# Side-chain substitutions in a minibinder against a Streptomyces NUDIX protein

The target is a NUDIX domain-containing protein from Streptomyces, possibly a single domain of a longer chain. Its binding site is a pocket formed largely by strands, bordered by loops and acidic helical residues. The binder is a helical minibinder of 69 residues. All structures and outcomes described here are computational predictions, and none has been measured.

Target sequence: MNTVAVGASAGALVTDEQGRVLLVKPTYKAGWNFPGGRIDVGENPSAACARELREELGLELAVGELMVHAWVLLPDGRAHVYYVFDAGVLAAVRCEAIVLPVDELSEHRFMKPDDIGPDVLPAPACGLWQATLKARTTRRPCYIEEIDLRGER

Starting binder sequence: MTKEEIADELIRIYQEEGFEAFVKRARELDDFDAIDIAEIAEEKIEENGIEYSPNVRKGLRLLKRKPGF

Folding the sequences together gives this model.
């Protein structure tokens, strides 16, 4: 029986009071990304998002509304599902309190939305960011199936 | 290289060169292959009685994080 094998990850849009977007830089792959990670056994996506924010930033953040739900096709016929949640605006004192797990994340940065392009966010994160912008504009969650990595092998 | 060959290579790098070299090689791997490679490496570590040290656990955890955010 051939059924799809699916991985799942949850990440967060976190902004500062100037509207800049929090990105983190993983040590284990190229480029920047949203704070977030894989959903563990027994977790809902929002619970996984909250856990990753604690682990990656050292902060307890309220995980708000879903912004993006993405079905990403992988080269081997698997799929990976991404959830992006709005985690709100982080006051300056809390931005200063961020503590990264340095073996996993080498730095963090608040970047202006206009500076965030494919050179900052490799695929699939670039597509997730574009969908996040659309969700902010429409004020509705954005479901996407357009990210297809099958030609990248 | 096959996923099995890459797993063998990662184990060798860890044992002979250390954690920094392991991470450097791991960064080169396809993000979505990394889970499979880590699982193969875990099986080989168990089968060969290699010590499952904190650094080995850390390295495998990093590989398993590559397919996500």
């Amino acid at each position: 029986m051939n059924t799809v094998a699916v991985g799942a990850s949850a990440g967060a849009l976190v902004t500062d009071e100037q509207g800049r977007v929090l990105l983190v830089k993983p040590t284990y792959k190229a480029g920047w990304n949203f704070p977030g990670g894989r959903i563990d056994v027994g977790e809902n996506p929002s619970a996984a998002c909250a856990r990753e924010l604690r682990e990656e930033l050292g902060l307890e953040l309220a995980v708000g509304e879903l912004m993006v739900h993405a079905w990403v096709l992988l080269p081997d016929g698997r799929a990976h599902v991404y959830y992006v949640f709005d985690a709100g605006v982080l006051a300056a004192v809390r931005c200063e309190a961020i503590v990264l797990p340095v073996d996993e994340l080498s730095e963090h940065r608040f970047m202006k939305p206009d500076d965030i392009g494919p050179d900052v966010l490799p695929a699939p994160a670039c597509g997730l960011w574009q969908a996040t912008l659309k969700a902010r504009t429409t004020r509705r969650p954005c479901y996407i199936e357009e990210i297809d990595l099958r030609g990248e092998r | 290289m096959t996923k099995e060959e890459i797993a063998d290579e990662l184990i060798r790098i860890y044992q002979e060169e250390g954690f920094e070299a392991f991470v450097k090689r791991a960064r080169e791997l396809d993000d979505f292959d990394a889970i499979d490679i880590a699982e193969i490496a875990e099986e080989k570590i168990e089968e060969n009685g290699i010590e499952y040290s904190p650094n080995v656990r850390k390295g495998l955890r990093l590989l398993k994080r590559k397919p996500g955010f």

In the starting model, the binder's terminal F69 occupies the pocket, and its fourth helix presents basic residues to the target's E52, E56, D103 and E104. Each mutant is made from, and compared with, the best design so far, called the reference. Substitutions always refer to the binder.

## 1. Mutant L62F

The L62F variant is predicted to bind less strongly than the starting design. L62, in the binder's fourth helix, rests against the target's Y28 and E104. A phenyl ring may fit this space less well, but the mutant cannot be placed reliably on the target, so the cause is uncertain.

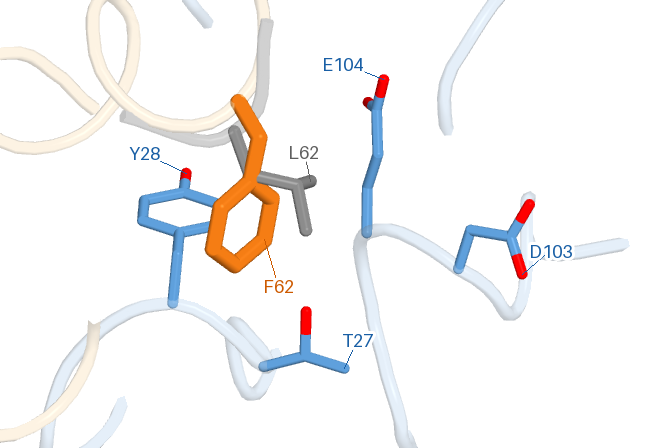
L62F near the target's Y28 and E104, with the old side chain gray, the new one orange and target residues blue. In every panel, a dashed line is a polar contact in that particular model; the discussion ignores those that don't recur across predictions.

## 2. Mutant R61Q/R65T

R61Q/R65T sharply lowers predicted affinity. In the fourth helix, R61 forms a salt bridge with the target's E104, while R65 pairs with its E52, E56 and E104. No dependable pose emerges, but two neutral replacements plausibly leave this acidic patch without countercharges.

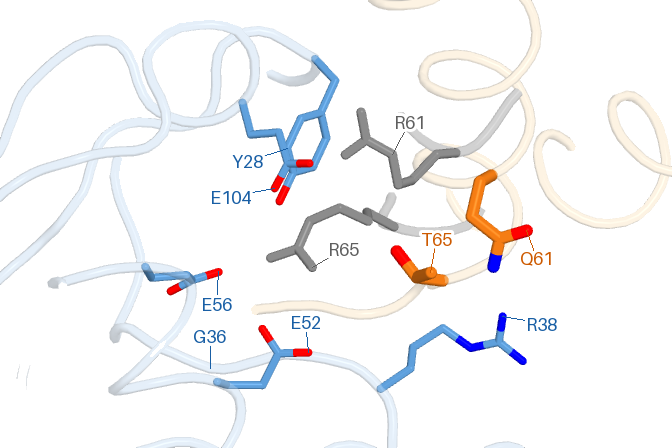
R61Q/R65T laid onto the earlier design's pose, near the target's E52, E56 and E104.

## 3. Mutant R27P/R65Y/P67G

The R27P/R65Y/P67G mutation severely compromises predicted affinity. R27, in the binder's second helix, hydrogen-bonds to the target backbone at T27 and K29. Proline cannot do this and may distort the helix, tyrosine removes the charge at 65, and glycine could loosen the tail. With the pose unresolved, these possibilities cannot be separated.

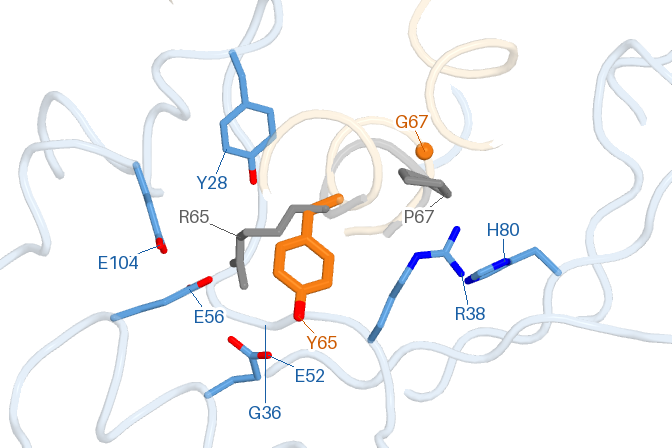
R65Y and P67G near the target's Y28, E52, E56 and H80.

## 4. Mutant D31N/F32Y/R65K

With D31N/F32Y/R65K, predicted binding stays about level. In the loop after the second helix, N31 only grazes the target's K29, and Y32 keeps the target's L74 and L149 while exchanging H80 for P75. K65 still pairs with the target's E52 and E56, though not E104. Gains and losses may cancel, and the starting design remains the reference.

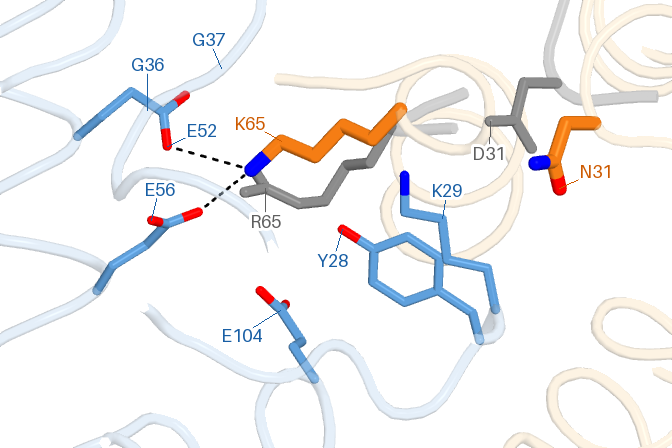
R65K and D31N near the target's K29, E52 and E56.

## 5. Mutant V23I/P67I

V23I/P67I is expected to raise affinity. The longer I23, in the second helix, settles against the target's T27, which valine scarcely reached. In the tail, I67 gains side-chain contact with the target's L74 and H80, and its backbone hydrogen bond shifts from the target's Y82 to R38. Added nonpolar contact at either position could explain the gain. This mutant becomes the reference.

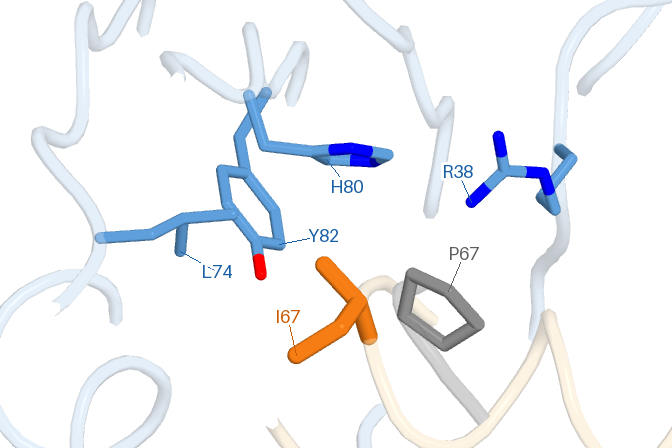
P67I among the target's R38, L74, H80 and Y82.

## 6. Mutant R65K

The R65K variant is predicted to bind more strongly. Lysine preserves the contact with the target's Y28, the hydrogen bond to its G36 backbone and the salt bridges to E52 and E56, while giving up E104. Its compact charged group may suit this spot better, although the contacts alone do not explain the improvement. K65 is carried forward.

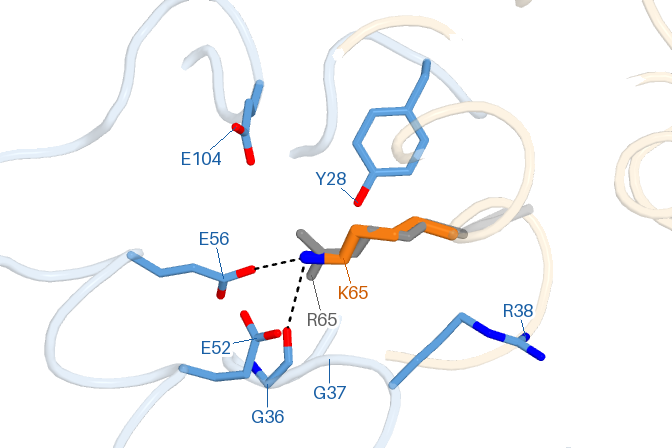
R65K near the target's Y28, G36, E52, E56 and E104.

## 7. Mutant L29V/D33E/I67L

L29V/D33E/I67L raises predicted affinity. Loop position 29 has no persistent target contact, E33 in the third helix retains the salt bridge to the target's R153, and L67 meets the same partners as isoleucine. The binder's D31 and F32 gain contact with the target's K29 and P124, respectively, suggesting a better-seated loop. All three substitutions enter the reference.

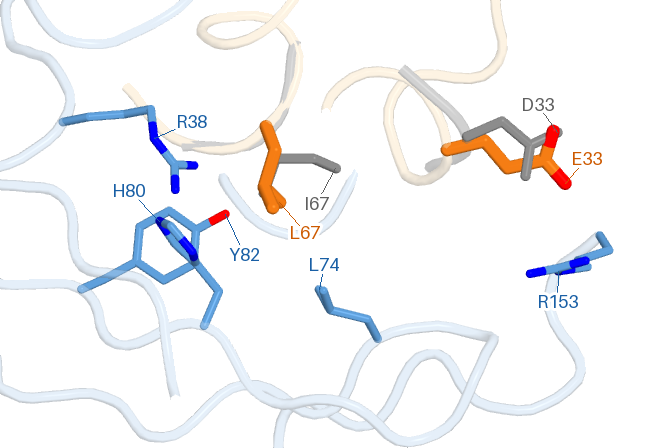
I67L and D33E near the target's L74, H80 and R153.

## 8. Mutant E28Q/D31N

The E28Q/D31N mutation compromises predicted affinity. Position 28, in the second helix, lies outside the interface, and N31 still touches the target's K29. The binder's R27 and K65, however, lose hydrogen bonds to the target backbone. Removing negative charge near the target's lysine may contribute, although D31N was tolerated in mutant 4 alongside other changes.

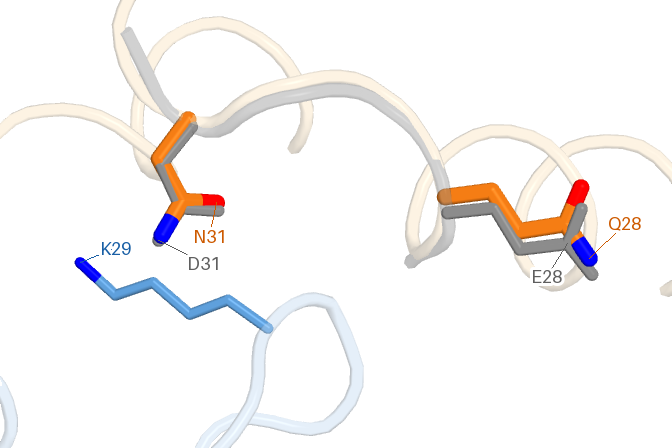
D31N and E28Q, with the target's K29.

## 9. Mutant S53T/G59M/K64R

With S53T/G59M/K64R, predicted binding goes up. Neither loop position 53 nor fourth-helix position 59 engages the target, and R64, like the lysine before it, only brushes the target's R38. No new contact accounts for the gain. Replacing a helical glycine with methionine might stabilize the binder, but that effect is not isolated. This mutant is the new reference.

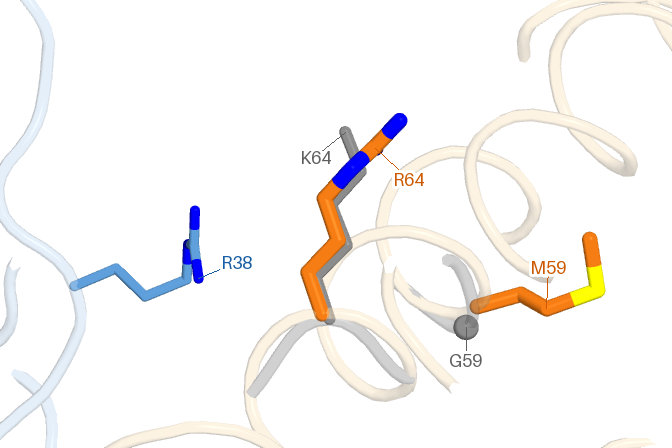
K64R and G59M, with the target's R38.

## 10. Mutant F22V/N55E

F22V/N55E is expected to lower affinity. Neither position, in the second and fourth helices, makes lasting target contact. Yet the binder's I23, K65 and K66 lose interactions with the target's T27, G36 and K29, respectively. One interpretation is that shrinking F22 disturbs the internal packing that positions these residues.

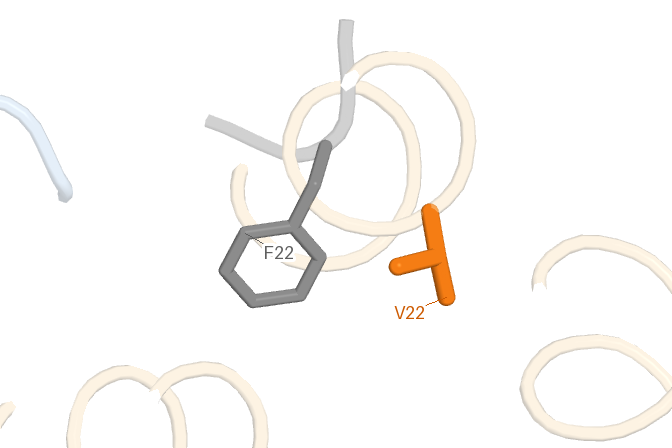
F22V, with no target residue close enough to be drawn.

## 11. Mutant E33D

The E33D variant is predicted to bind about as strongly as the reference. The shorter aspartate loses the salt bridge to the target's R153, which therefore appears dispensable here. This also suggests that D33E was not the main source of the gain in mutant 7. The reference keeps E33.

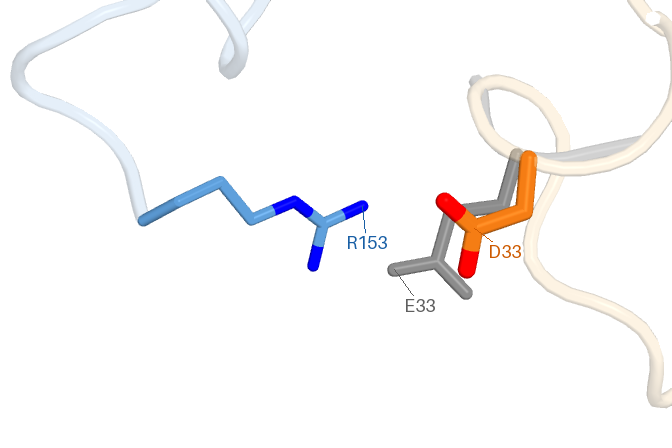
E33D, with the target's R153.

## 12. Mutant F22V/E28Q/D30N

F22V/E28Q/D30N lowers predicted affinity. Positions 22 and 28 remain outside the interface, while loop residue 30 trades its salt bridge with the target's R153 for a hydrogen bond to that residue's backbone. The contacts lost in mutant 10 disappear again, consistent with a shared effect of F22V. New contacts from the binder's R61 and K65 evidently do not compensate.

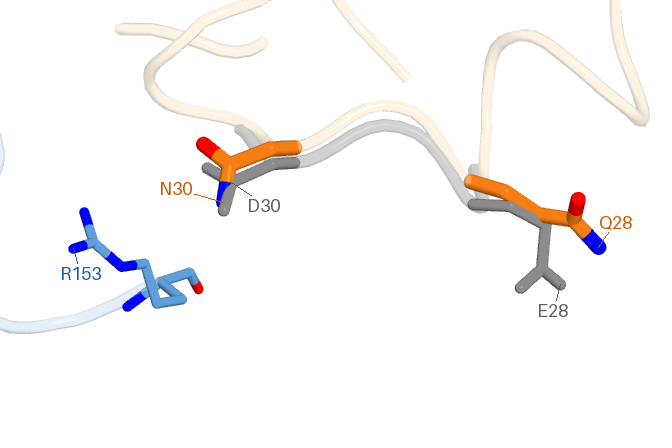
D30N and E28Q, with the target's R153.

## 13. Mutant F22V/E28Q/D31N

The F22V/E28Q/D31N mutation greatly compromises predicted affinity. N31 stays against the target's K29, but the binder's I23 and K66 again lose contact with the target's T27 and K29. These modest changes do not fully explain so large a decline. The penalties seen in mutants 8 and 10 may be accumulating.

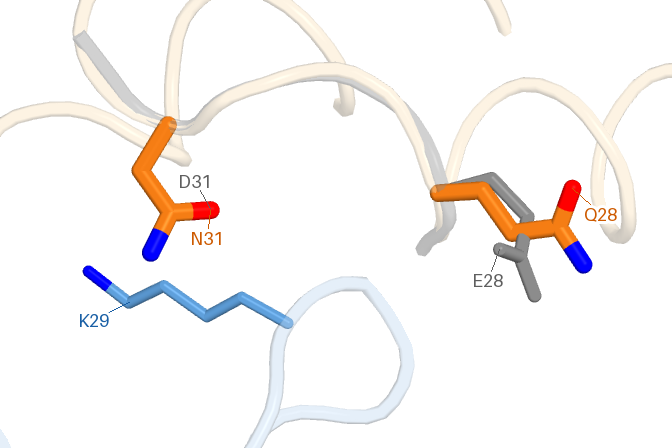
D31N and E28Q, with the target's K29.

## 14. Mutant R27Q/D31V/L67A

With R27Q/D31V/L67A, predicted binding falls steeply. Q27 keeps a hydrogen bond to the target's T27 backbone but no longer lies against that residue, and V31 disengages from the target's K29. A67 is too short to reach the target's L74 and H80. Contact thus thins at three places, any of which could contribute.

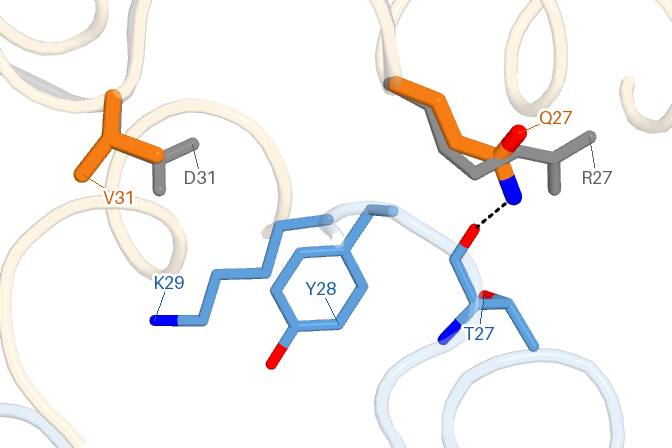
R27Q and D31V near the target's T27, Y28 and K29.

## 15. Mutant R64H/G68N/F69M

R64H/G68N/F69M is expected to lower affinity considerably. H64 remains peripheral, and N68 gains a hydrogen bond to the target's Y28 but loses one to N33. M69 retains most pocket contacts, though not the target's G36. The binder's K65 meanwhile abandons the target's G36, E52 and E56 for E104, suggesting that the altered tail displaces this lysine.

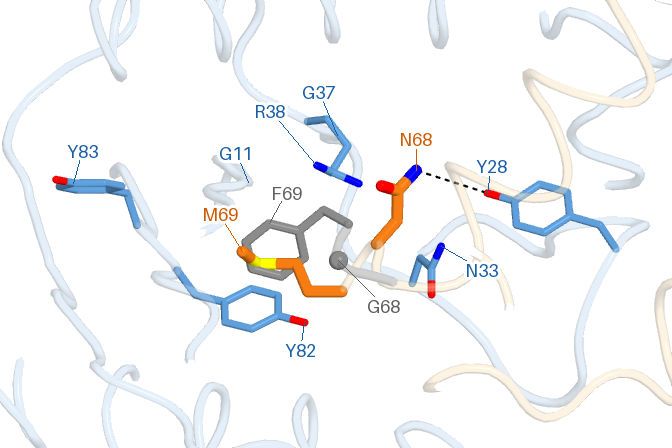
F69M and G68N near the target's G11, Y28, N33 and Y82.

## 16. Mutant F19V/R64M/F69M

The F19V/R64M/F69M variant is predicted to bind far less strongly. V19, in the second helix, loses a marginal contact with the target's D103, and M64 remains at the edge of the interface. M69 no longer reaches the target's A10, V84 or L128. A flexible methionine likely fills the pocket less well than a flat ring, although the other substitutions may share responsibility.

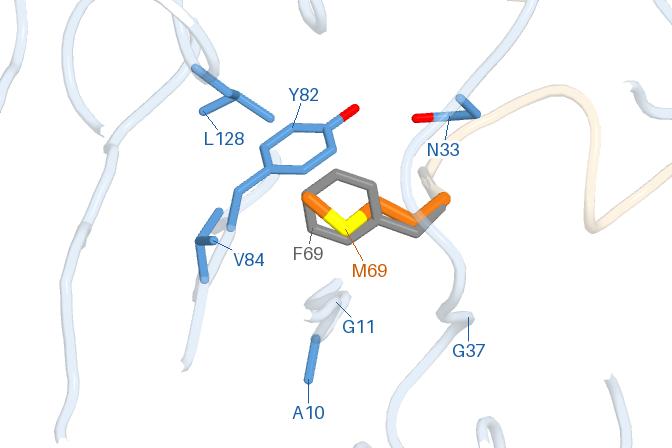
F69M among the target's A10, G11, Y82, V84 and L128.

## 17. Mutant D31E/L62F/G68I

D31E/L62F/G68I lowers predicted affinity. E31 leaves the target's K29 despite keeping its charge, while F62 retains leucine's partners. I68 gains contact with the target's Y82, P124 and A125 but loses the backbone hydrogen bond to N33. The binder's I23, R27 and F32 also shed contacts, so the added bulk may shift the whole pose.

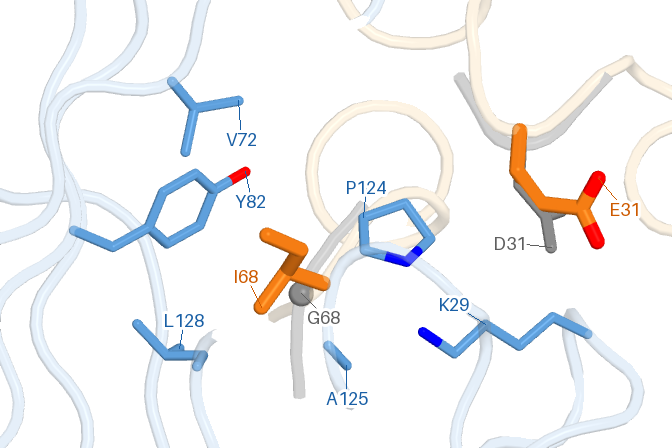
G68I and D31E near the target's K29, Y82, P124 and A125, with the old binder laid onto the new pose.

## 18. Mutant I23T/F32L/K65R

The I23T/F32L/K65R mutation strongly compromises predicted affinity. T23 only skims the target's T27, and L32 loses the target's L74 and P124 while gaining E152. R65 keeps the salt bridges but reverses the favorable substitution of mutant 6. Reduced nonpolar contact plausibly adds to that cost.

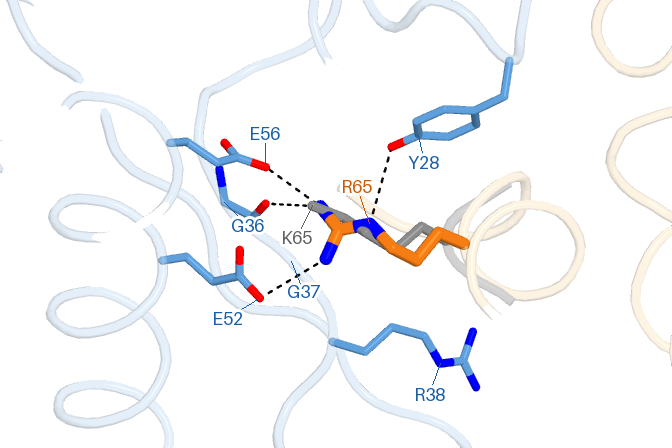
K65R near the target's Y28, G36, E52 and E56.

## 19. Mutant F19V/D36E/F69M

With F19V/D36E/F69M, predicted binding drops markedly. V19 again makes no lasting contact. E36, in the third helix, escapes the like charge of the target's D76 but forfeits the salt bridge to R78. M69 loses the target's S9, A10, V84 and L128. Every mutant containing F69M fares much worse, which implicates the ring without isolating it.

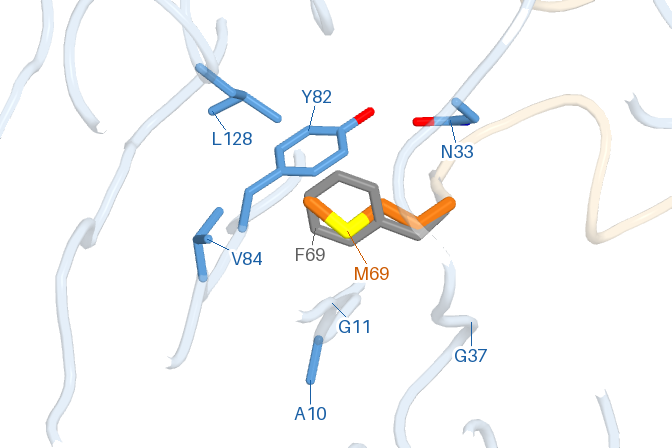
F69M among the target's A10, G11, Y82, V84 and L128.

## The best design and the requirements of the site

The best design is mutant 9, which carries V23I, L29V, D33E, S53T, G59M, K64R, R65K and P67L relative to the start. It is predicted to bind far better than the starting design, with a confidently modelled interface.

Final binder sequence: MTKEEIADELIRIYQEEGFEAFIKRAREVDDFEAIDIAEIAEEKIEENGIEYTPNVRKMLRLLRKKLGF

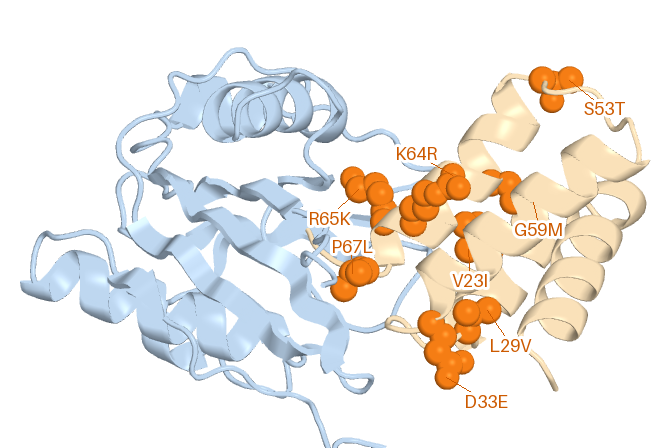
The final complex, with the target pale blue, the binder pale orange and side chains that differ from the start as orange spheres.

The predictions favor an interface built around the binder's fourth helix and tail. They favor phenylalanine at 69 in the pocket lined by the target's S9 to G11, F34, Y82, V84 and L128, glycine at 68, and leucine or isoleucine at 67 against the target's L74 and H80. Position 65 appears to need a positive charge facing the target's E52 and E56, with lysine preferred to arginine in the direct comparison. Beside it, R61 pairs with the target's E104, and leucine outperforms phenylalanine at 62.

Evidence elsewhere comes mostly from combined substitutions. It favors I23 and R27 against the target's loop at T27, an aromatic residue at 32 near the target's L74 and L149, and aspartates at 30, 31 and 36 facing its R153, K29 and R78. Position 33 accepts either acidic residue. The models argue against neutralizing the basic residues of the fourth helix, enlarging G68, replacing F69 with methionine, or shrinking F22, which may support the interface from within the binder.